User: The target is the ribonuclease P protein component from an Anaerolineae bacterium.

Target sequence: MQRARRIASAADFAIVRQQGRAYRDAGLVLLVRANGGDCTRFGFVTSKRLGGAVVRNRLRRLMREAARNSAAEMEPGFDVVAIATKAAVGLGYQEIRESFRSLSRKAGLMVDAS

Starting minibinder: SLRELLYEVLDEDNEHAREILEAVRRGDVRVLRHYVYKARRALRDGSLKPKLRRFLERLIEELEEAIEEIERRQ

The two are predicted to dock like this:
């Protein structure tokens, strides 16, 4: 069962941010890039434009939890960076989770359950 | 500067940017060497766009300069 892992370096993070394929809705952007490995890894971004540190830390925590909750159902071998938009401010966990999972599905990252 | 370089491509809340800057502040050469190693490995990817390749090359240069300064003082 795949556990949620973190992108392990500044370089790998930068590569995904600059060269990943984008999938977006009102609340989130996912940047996705194949990593050639056997695990999917996650990074999270909250721009200063979203608000103060409390708001940004909360959104990052919610996105991290959505990734952790979803990882066992996702295809391995990808680096994924989730970026909160202004519209994500004020959303609860379930809304963030649904956005994360919907975009992951659009990106082909969700394994079909049988 | 290293800070400016990191923030150009990563956000200010980025965990790796924070870890690098804190390692410089406390003189933790082991952490800095780990980031150099990862950046050098990443440069082997022939599909990197020129701007990203320049970022990684510059990141390595700045990290190695910081390591040298720390080791010179210790």
């Amino acid at each position: 069962m795949q556990r949620a892992r973190r992108i392990a370096s500044a370089a790998d993070f930068a590569i995904v941010r600059q060269q990943g394929r984008a999938y977006r809705d009102a609340g989130l952007v996912l940047l996705v890039r194949a990593n050639g490995g056997d695990c999917t890894r996650f990074g999270f971004v909250t721009s200063k434009r979203l608000g103060g540190a409390v708001v940004r830390n909360r959104l990052r925590r919610l996105m991290r939890e959505a990734a952790r909750n979803s990882a066992a159902e996702m295809e391995p071998g990808f680096d994924v960076v989730a970026i909160a938009t202004k519209a994500a401010v004020g959303l609860g966990y379930q809304e963030i989770r649904e956005s994360f999972r919907s975009l992951s599905r659009k990106a082909g990252l969700m394994v079909d359950a049988s | 500067s290293l800070r400016e370089l990191l923030y150009e491509v990563l956000d200010e809340d980025n965990e790796h940017a924070r870890e690098i800057l804190e390692a410089v502040r406390r003189g933790d050469v082991r952490v800095l060497r780990h980031y150099v190693y990862k950046a050098r490995r990443a440069l082997r990817d022939g599909s990197l766009k020129p701007k990203l390749r320049r970022f990684l090359e510059r990141l390595i240069e700045e990290l190695e300069e910081a390591i040298e300064e720390i080791e010179r003082r210790q």

All structures and binding outcomes here are computer predictions, not measurements.

Binder Leu48, in a loop, rests against target Ile15. Is Leu48Val predicted to sacrifice binding strength?

Expert: Yes, predicted strength drops, so the parent sequence stays. Valine leaves Ile15 and only grazes target Gln19. It is probably too short to reach its hydrophobic partner.

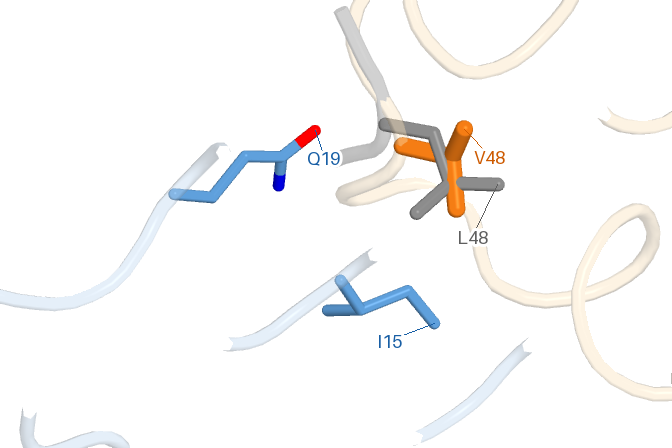
Leu48Val near Ile15 and Gln19, with the old side chain gray, the new one orange and target residues blue. Only one of the repeated predictions is pictured each time, with dashes for its possible hydrogen bonds; some don't hold up in repeat predictions, and the text doesn't count them.

User: Lys38, in the binder's third helix, lies against target Ser9. Is Lys38His expected to undermine what the parent sequence does well?

Expert: No, it builds on it, and this mutant becomes the parent sequence. Histidine also touches Ser9, so the contacts don't explain the predicted gain. Shedding a positive charge may help against this arginine-rich target.

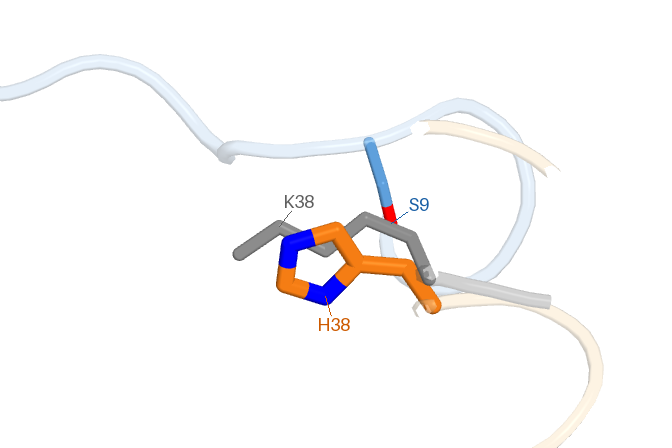
Lys38His beside target Ser9.

User: Glu19, in the binder's second helix, has no lasting target contact. True or false: the Glu19Ile mutant is predicted to bind less tightly than the parent sequence.

Expert: False; predicted binding is roughly equal, and Glu19 stays. Isoleucine makes no lasting contact either, which likely explains the tolerance. Elsewhere, binder Val9 meets target Gln18 and binder Ser47 hydrogen-bonds to target Arg33, without a clear benefit.

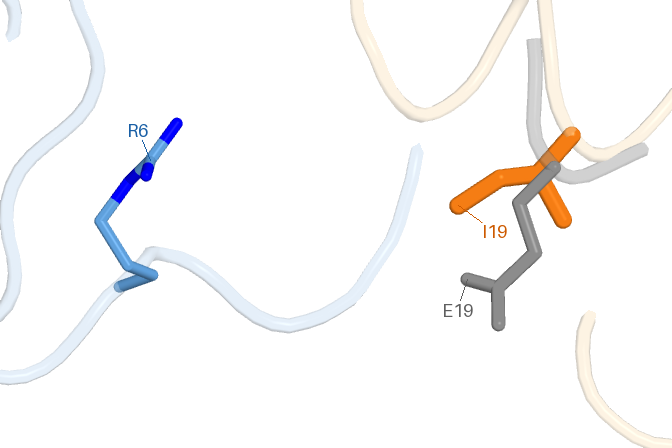
Glu19Ile, with target Arg6 shown.

User: Binder loop residue Lys49 touches target Gln19 and hydrogen-bonds to it through the backbone. Is the predicted effect of Lys49Pro on affinity enhancing, neutral or detrimental?

Expert: Strongly detrimental, so the swap is dropped. Proline still touches Gln19, but the hydrogen bond disappears. Binder Ser47 and Leu52 also lose Gln19, and binder Asp45 loses its salt bridge to target Arg33. Proline has no backbone NH to donate and restricts the chain, which probably unsettles the whole loop.

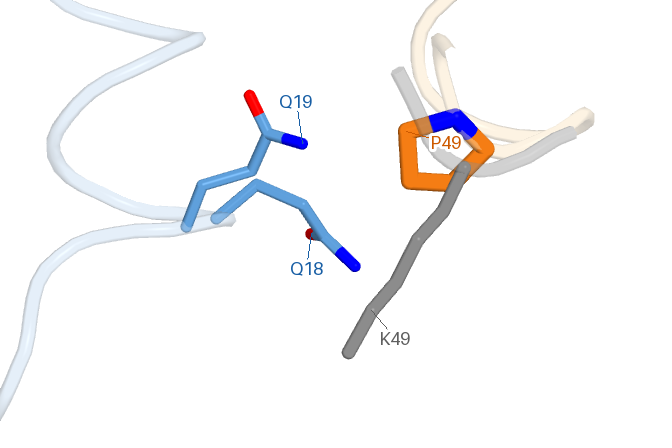
Lys49Pro near target Gln18 and Gln19.

User: Tyr35, in the binder's third helix, sits against target Ser9 and Ala10. Does Tyr35Leu cost binding strength in the predictions?

Expert: Yes, a great deal, and Tyr35 stays. The mutant has no reliably predicted placement on the target, so its contacts can't be read. A flat ring may fit these small residues better than a branched aliphatic side chain does.

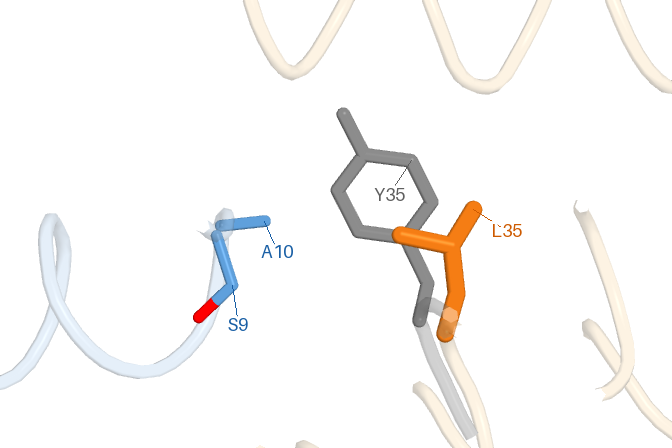
Tyr35Leu beside target Ser9 and Ala10.

User: Asp13, in the loop after the binder's first helix, forms salt bridges with target Arg56 and Arg60. Is Asp13Ala predicted to undermine the parent sequence's hold?

Expert: Yes, severely, so it is set aside. Alanine merely brushes Arg60, and the salt bridges are gone. A carboxylate between these arginines seems to be a major anchor, which a methyl group cannot replace.

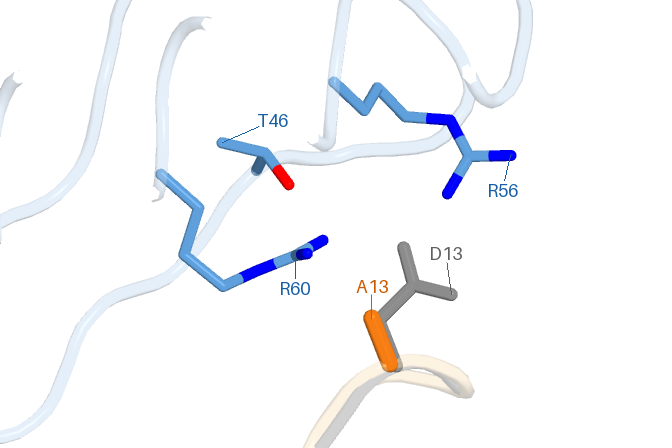
Asp13Ala near target Thr46, Arg56 and Arg60.

User: Next door, binder Glu12 lies against target Lys48 and forms a salt bridge with it. True or false: Glu12Leu weakens predicted binding.

Expert: True, by a wide margin, and Glu12 stays. Leucine finds no lasting partner. Binder Leu10 gains a backbone hydrogen bond to target Arg17 and binder Asn14 settles against target Phe13, but binder Arg18 comes near the like-charged target Arg60. Losing the charge pair with Lys48 is the likeliest cause.

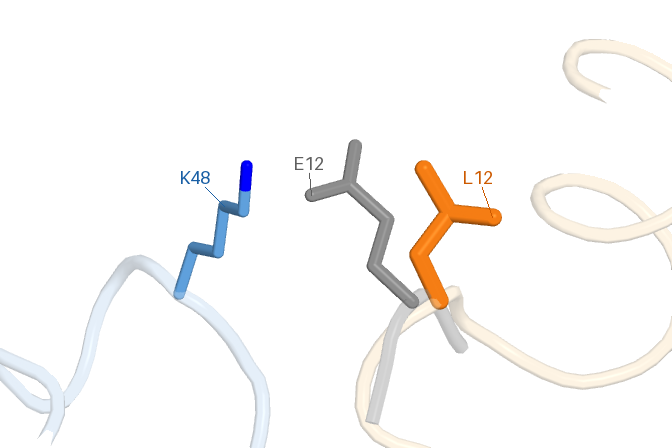
Glu12Leu beside target Lys48.

User: Back at binder Leu48, which contacts target Ile15, how would you classify the expected effect of Leu48Met on affinity?

Expert: Detrimental, so leucine remains. Methionine does reach Ile15, but binder Ser47 loses its backbone hydrogen bond to target Gln19. Binder Val9 gains one to target Arg17, while binder Arg18 approaches target Arg60. Taken with valine, this suggests that the loop needs leucine's shape as well as its reach.

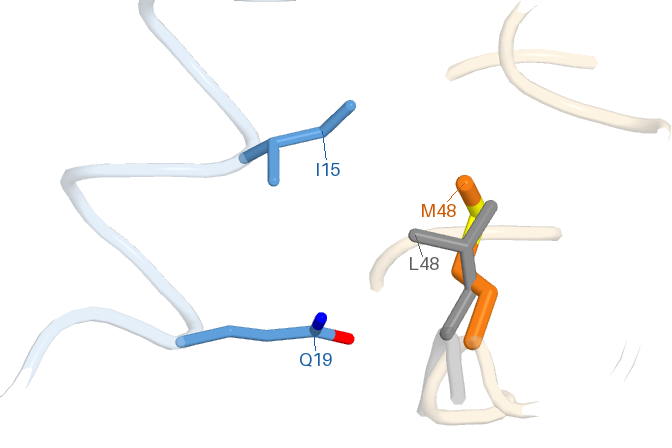
Leu48Met near target Ile15 and Gln19.

User: Binder loop residue Asn14 only grazes target Phe13. Does Asn14Asp give up predicted binding strength?

Expert: Yes, the predicted loss is large, and the swap is discarded. No dependable bound arrangement emerges, and the slight original contact doesn't explain why. The amide may help shape the loop, or another charge may be unwelcome in an already acidic stretch.

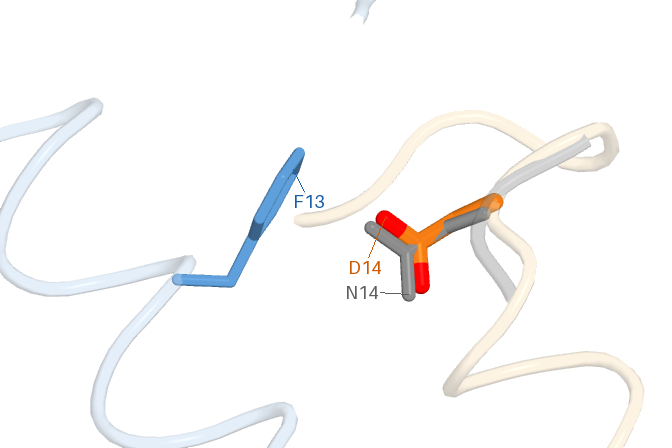
Asn14Asp beside target Phe13.

User: Ala39, in the binder's third helix, makes only glancing contact with target Ala11. Would Ala39Val be expected to undermine the parent sequence?

Expert: Yes, it weakens predicted binding, so Ala39 stays. Valine touches Ala11 just as lightly. Binder Arg41 gains a salt bridge to target Asp12, while binder Arg18 nears target Arg60. The contacts give no clear cause, though β-branched valine generally suits helices less well than alanine.

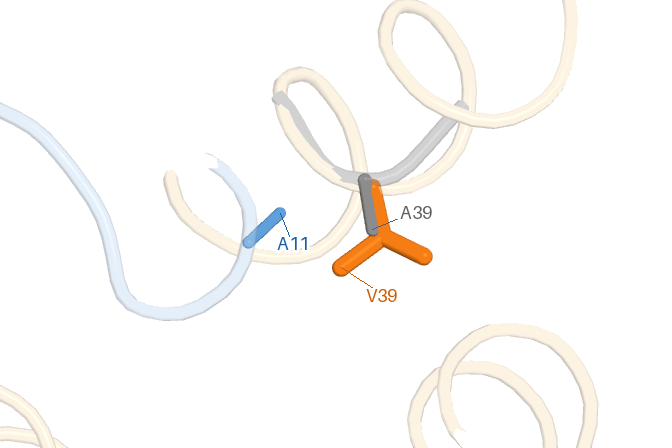
Ala39Val beside target Ala11.

User: His16, in the binder's second helix, hydrogen-bonds to the backbone of target Ile7 and nestles against target Ala8, Ser9, Ala10 and Phe13. True or false: the His16Trp mutant is expected to bind less tightly.

Expert: True, far less tightly, and His16 is retained. The prediction cannot place this mutant with confidence. Tryptophan is probably too bulky for a niche where histidine both fits and reaches the backbone.

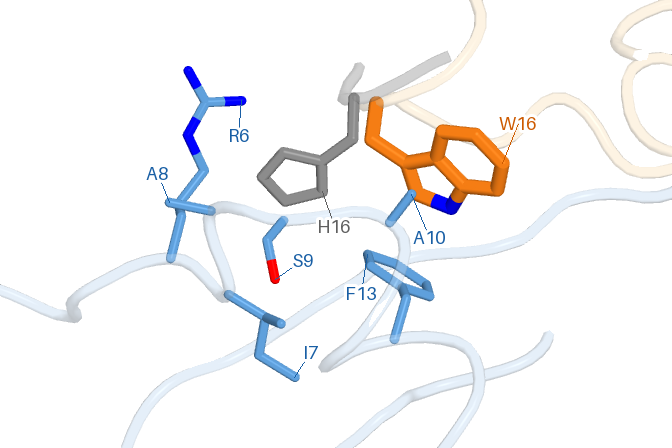
His16Trp among target Arg6, Ile7, Ala8, Ser9, Ala10 and Phe13.

User: Binder Glu12 pairs with target Lys48. Is Glu12Asp enhancing, neutral or detrimental for computed affinity?

Expert: Neutral, so the parent sequence is unchanged. Aspartate keeps the Lys48 salt bridge and adds one to target Arg56, while binder Asp13 gains a hydrogen bond to target Thr46. Set beside the leucine mutant, this suggests that negative charge matters more here than length.

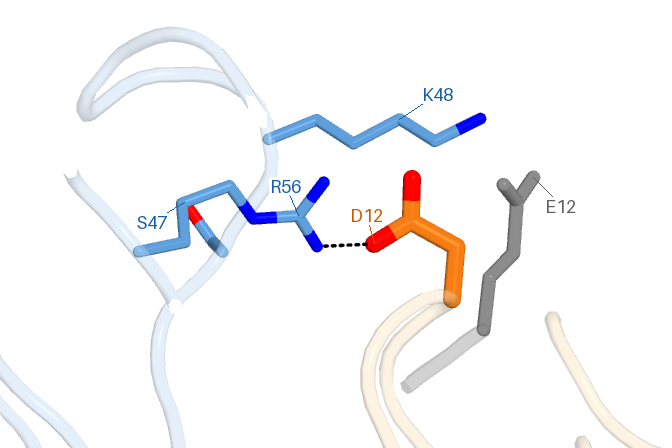
Glu12Asp near target Ser47, Lys48 and Arg56.

User: Binder loop residue Asp11 lightly brushes target Arg17, Val45 and Thr46. Is Asp11Glu predicted to sacrifice strength?

Expert: No, predicted strength is preserved, but with no gain Asp11 stays. The longer glutamate forms a salt bridge with Arg17 and rests on Val45. Binder Arg41 pairs with target Asp12 and binder Ser47 bonds to target Arg33, while binder Arg18 nears target Arg60. Either acid seems adequate, and added contacts need not mean tighter predicted binding.

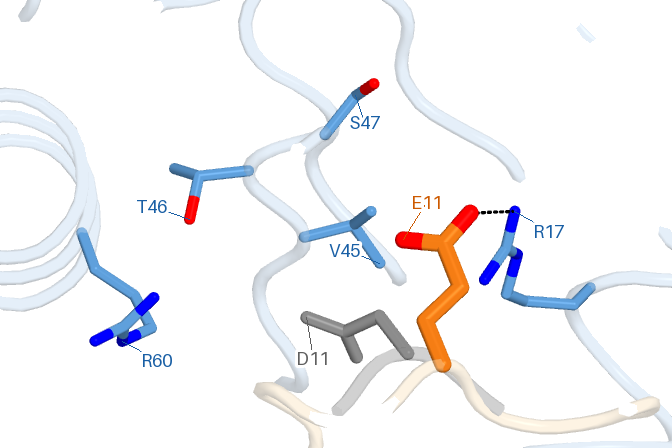
Asp11Glu near target Arg17, Val45, Thr46, Ser47 and Arg60.

User: Phe55, in the binder's fourth helix, covers target Ala14. Does Phe55Trp undermine the parent sequence's predicted binding?

Expert: No, it improves on it, and this mutant is the new parent sequence. Tryptophan still covers Ala14, and binder Val9 now meets target Gln18, although binder Arg18 sits near target Arg60. The broader ring plausibly fills more of the space that the small alanine leaves on the target helix.

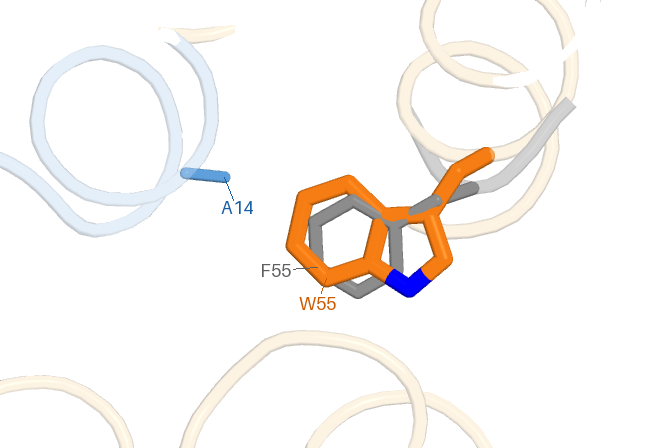
Phe55Trp beside target Ala14.

User: Binder Lys49 has its side-on contact and backbone hydrogen bond with target Gln19. True or false: Lys49Arg loosens predicted binding.

Expert: False; predicted binding is about the same, and Lys49 stays. Arginine keeps both interactions, and binder Arg18 moves away from target Arg60. Together with the proline mutant, this points to the backbone mattering more than which basic side chain it carries.

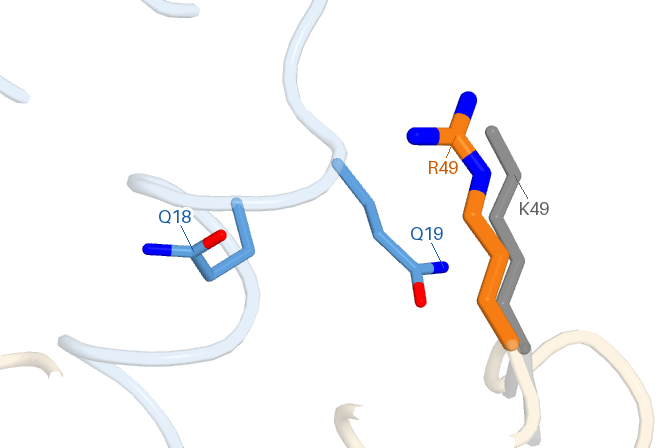
Lys49Arg near target Gln18 and Gln19.

User: Binder Asp11 skims target Arg17, Val45 and Thr46. How would you classify Asp11Arg for predicted affinity?

Expert: Strongly detrimental, so it is not kept. The new arginine lies close to target Arg17. Binder Asp13 no longer rests against target Arg60, and binder Arg18 also moves away from it. Since glutamate is tolerated, charge repulsion is the likely cause.

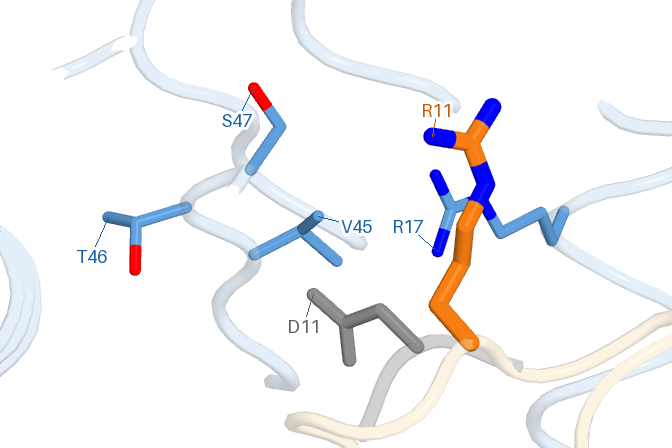
Asp11Arg near target Arg17, Val45, Thr46 and Ser47.

User: Binder Tyr35 lies against target Ser9 and Ala10. Is Tyr35His expected to sacrifice binding strength?

Expert: No, predicted strength improves, and the swap is carried forward. Histidine keeps both contacts and adds a hydrogen bond to the backbone of Ala10. Binder Arg18 draws away from target Arg60, and binder Asp13 keeps its salt bridge there while packing less closely. Unlike leucine, histidine preserves a flat ring, and its ring nitrogen probably supplies the advantage over tyrosine.

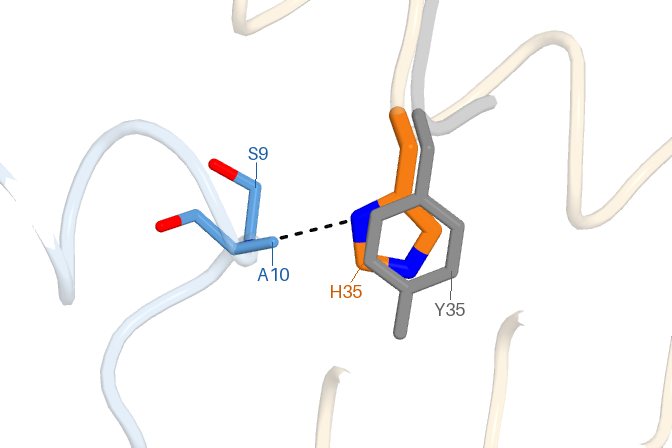
Tyr35His beside target Ser9 and Ala10.

User: Which design comes out best overall?

Expert: The one combining Lys38His, Phe55Trp and Tyr35His. It is predicted to bind far better than the starting design, with a confidently modelled interface.

Its sequence is: SLRELLYEVLDEDNEHAREILEAVRRGDVRVLRHHVYHARRALRDGSLKPKLRRWLERLIEELEEAIEEIERRQ

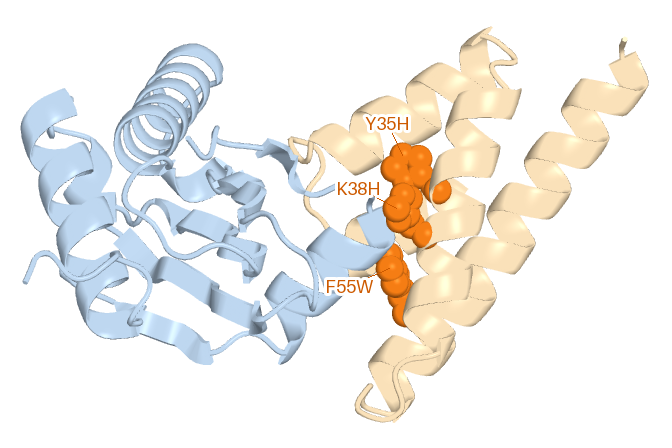
The final complex, with the target pale blue, the binder pale orange and side chains that differ from the start as orange spheres.

User: What does this target want from a binder?

Expert: The predictions favor compact polar rings along the target stretch from Ile7 to Ala10. Binder His16 and His35 hydrogen-bond to its backbone, as does His34 in the final design, and His38 rests on Ser9.

They also favor acids facing the target's basic patch: binder Asp13 for Arg56 and Arg60, either acid at binder position 12 for Lys48, and either at position 11 near Arg17. Binder Glu15 and Asp45 pair with target Arg6 and Arg33, though their importance is untested.

The target helix from Ala10 to Gln19 takes hydrophobic side chains, with binder Trp55 favored over Ala14 and Leu48 against Ile15, supported by binder Val9, Leu10, Leu52 and Leu56. Target Gln19 appears to need backbone hydrogen bonds from binder positions 47 and 49.

In the binder, the predictions argue against removing the charge at 12 or 13, and against arginine at 11, aspartate at 14, tryptophan at 16, leucine at 35, valine at 39, valine or methionine at 48, and proline at 49.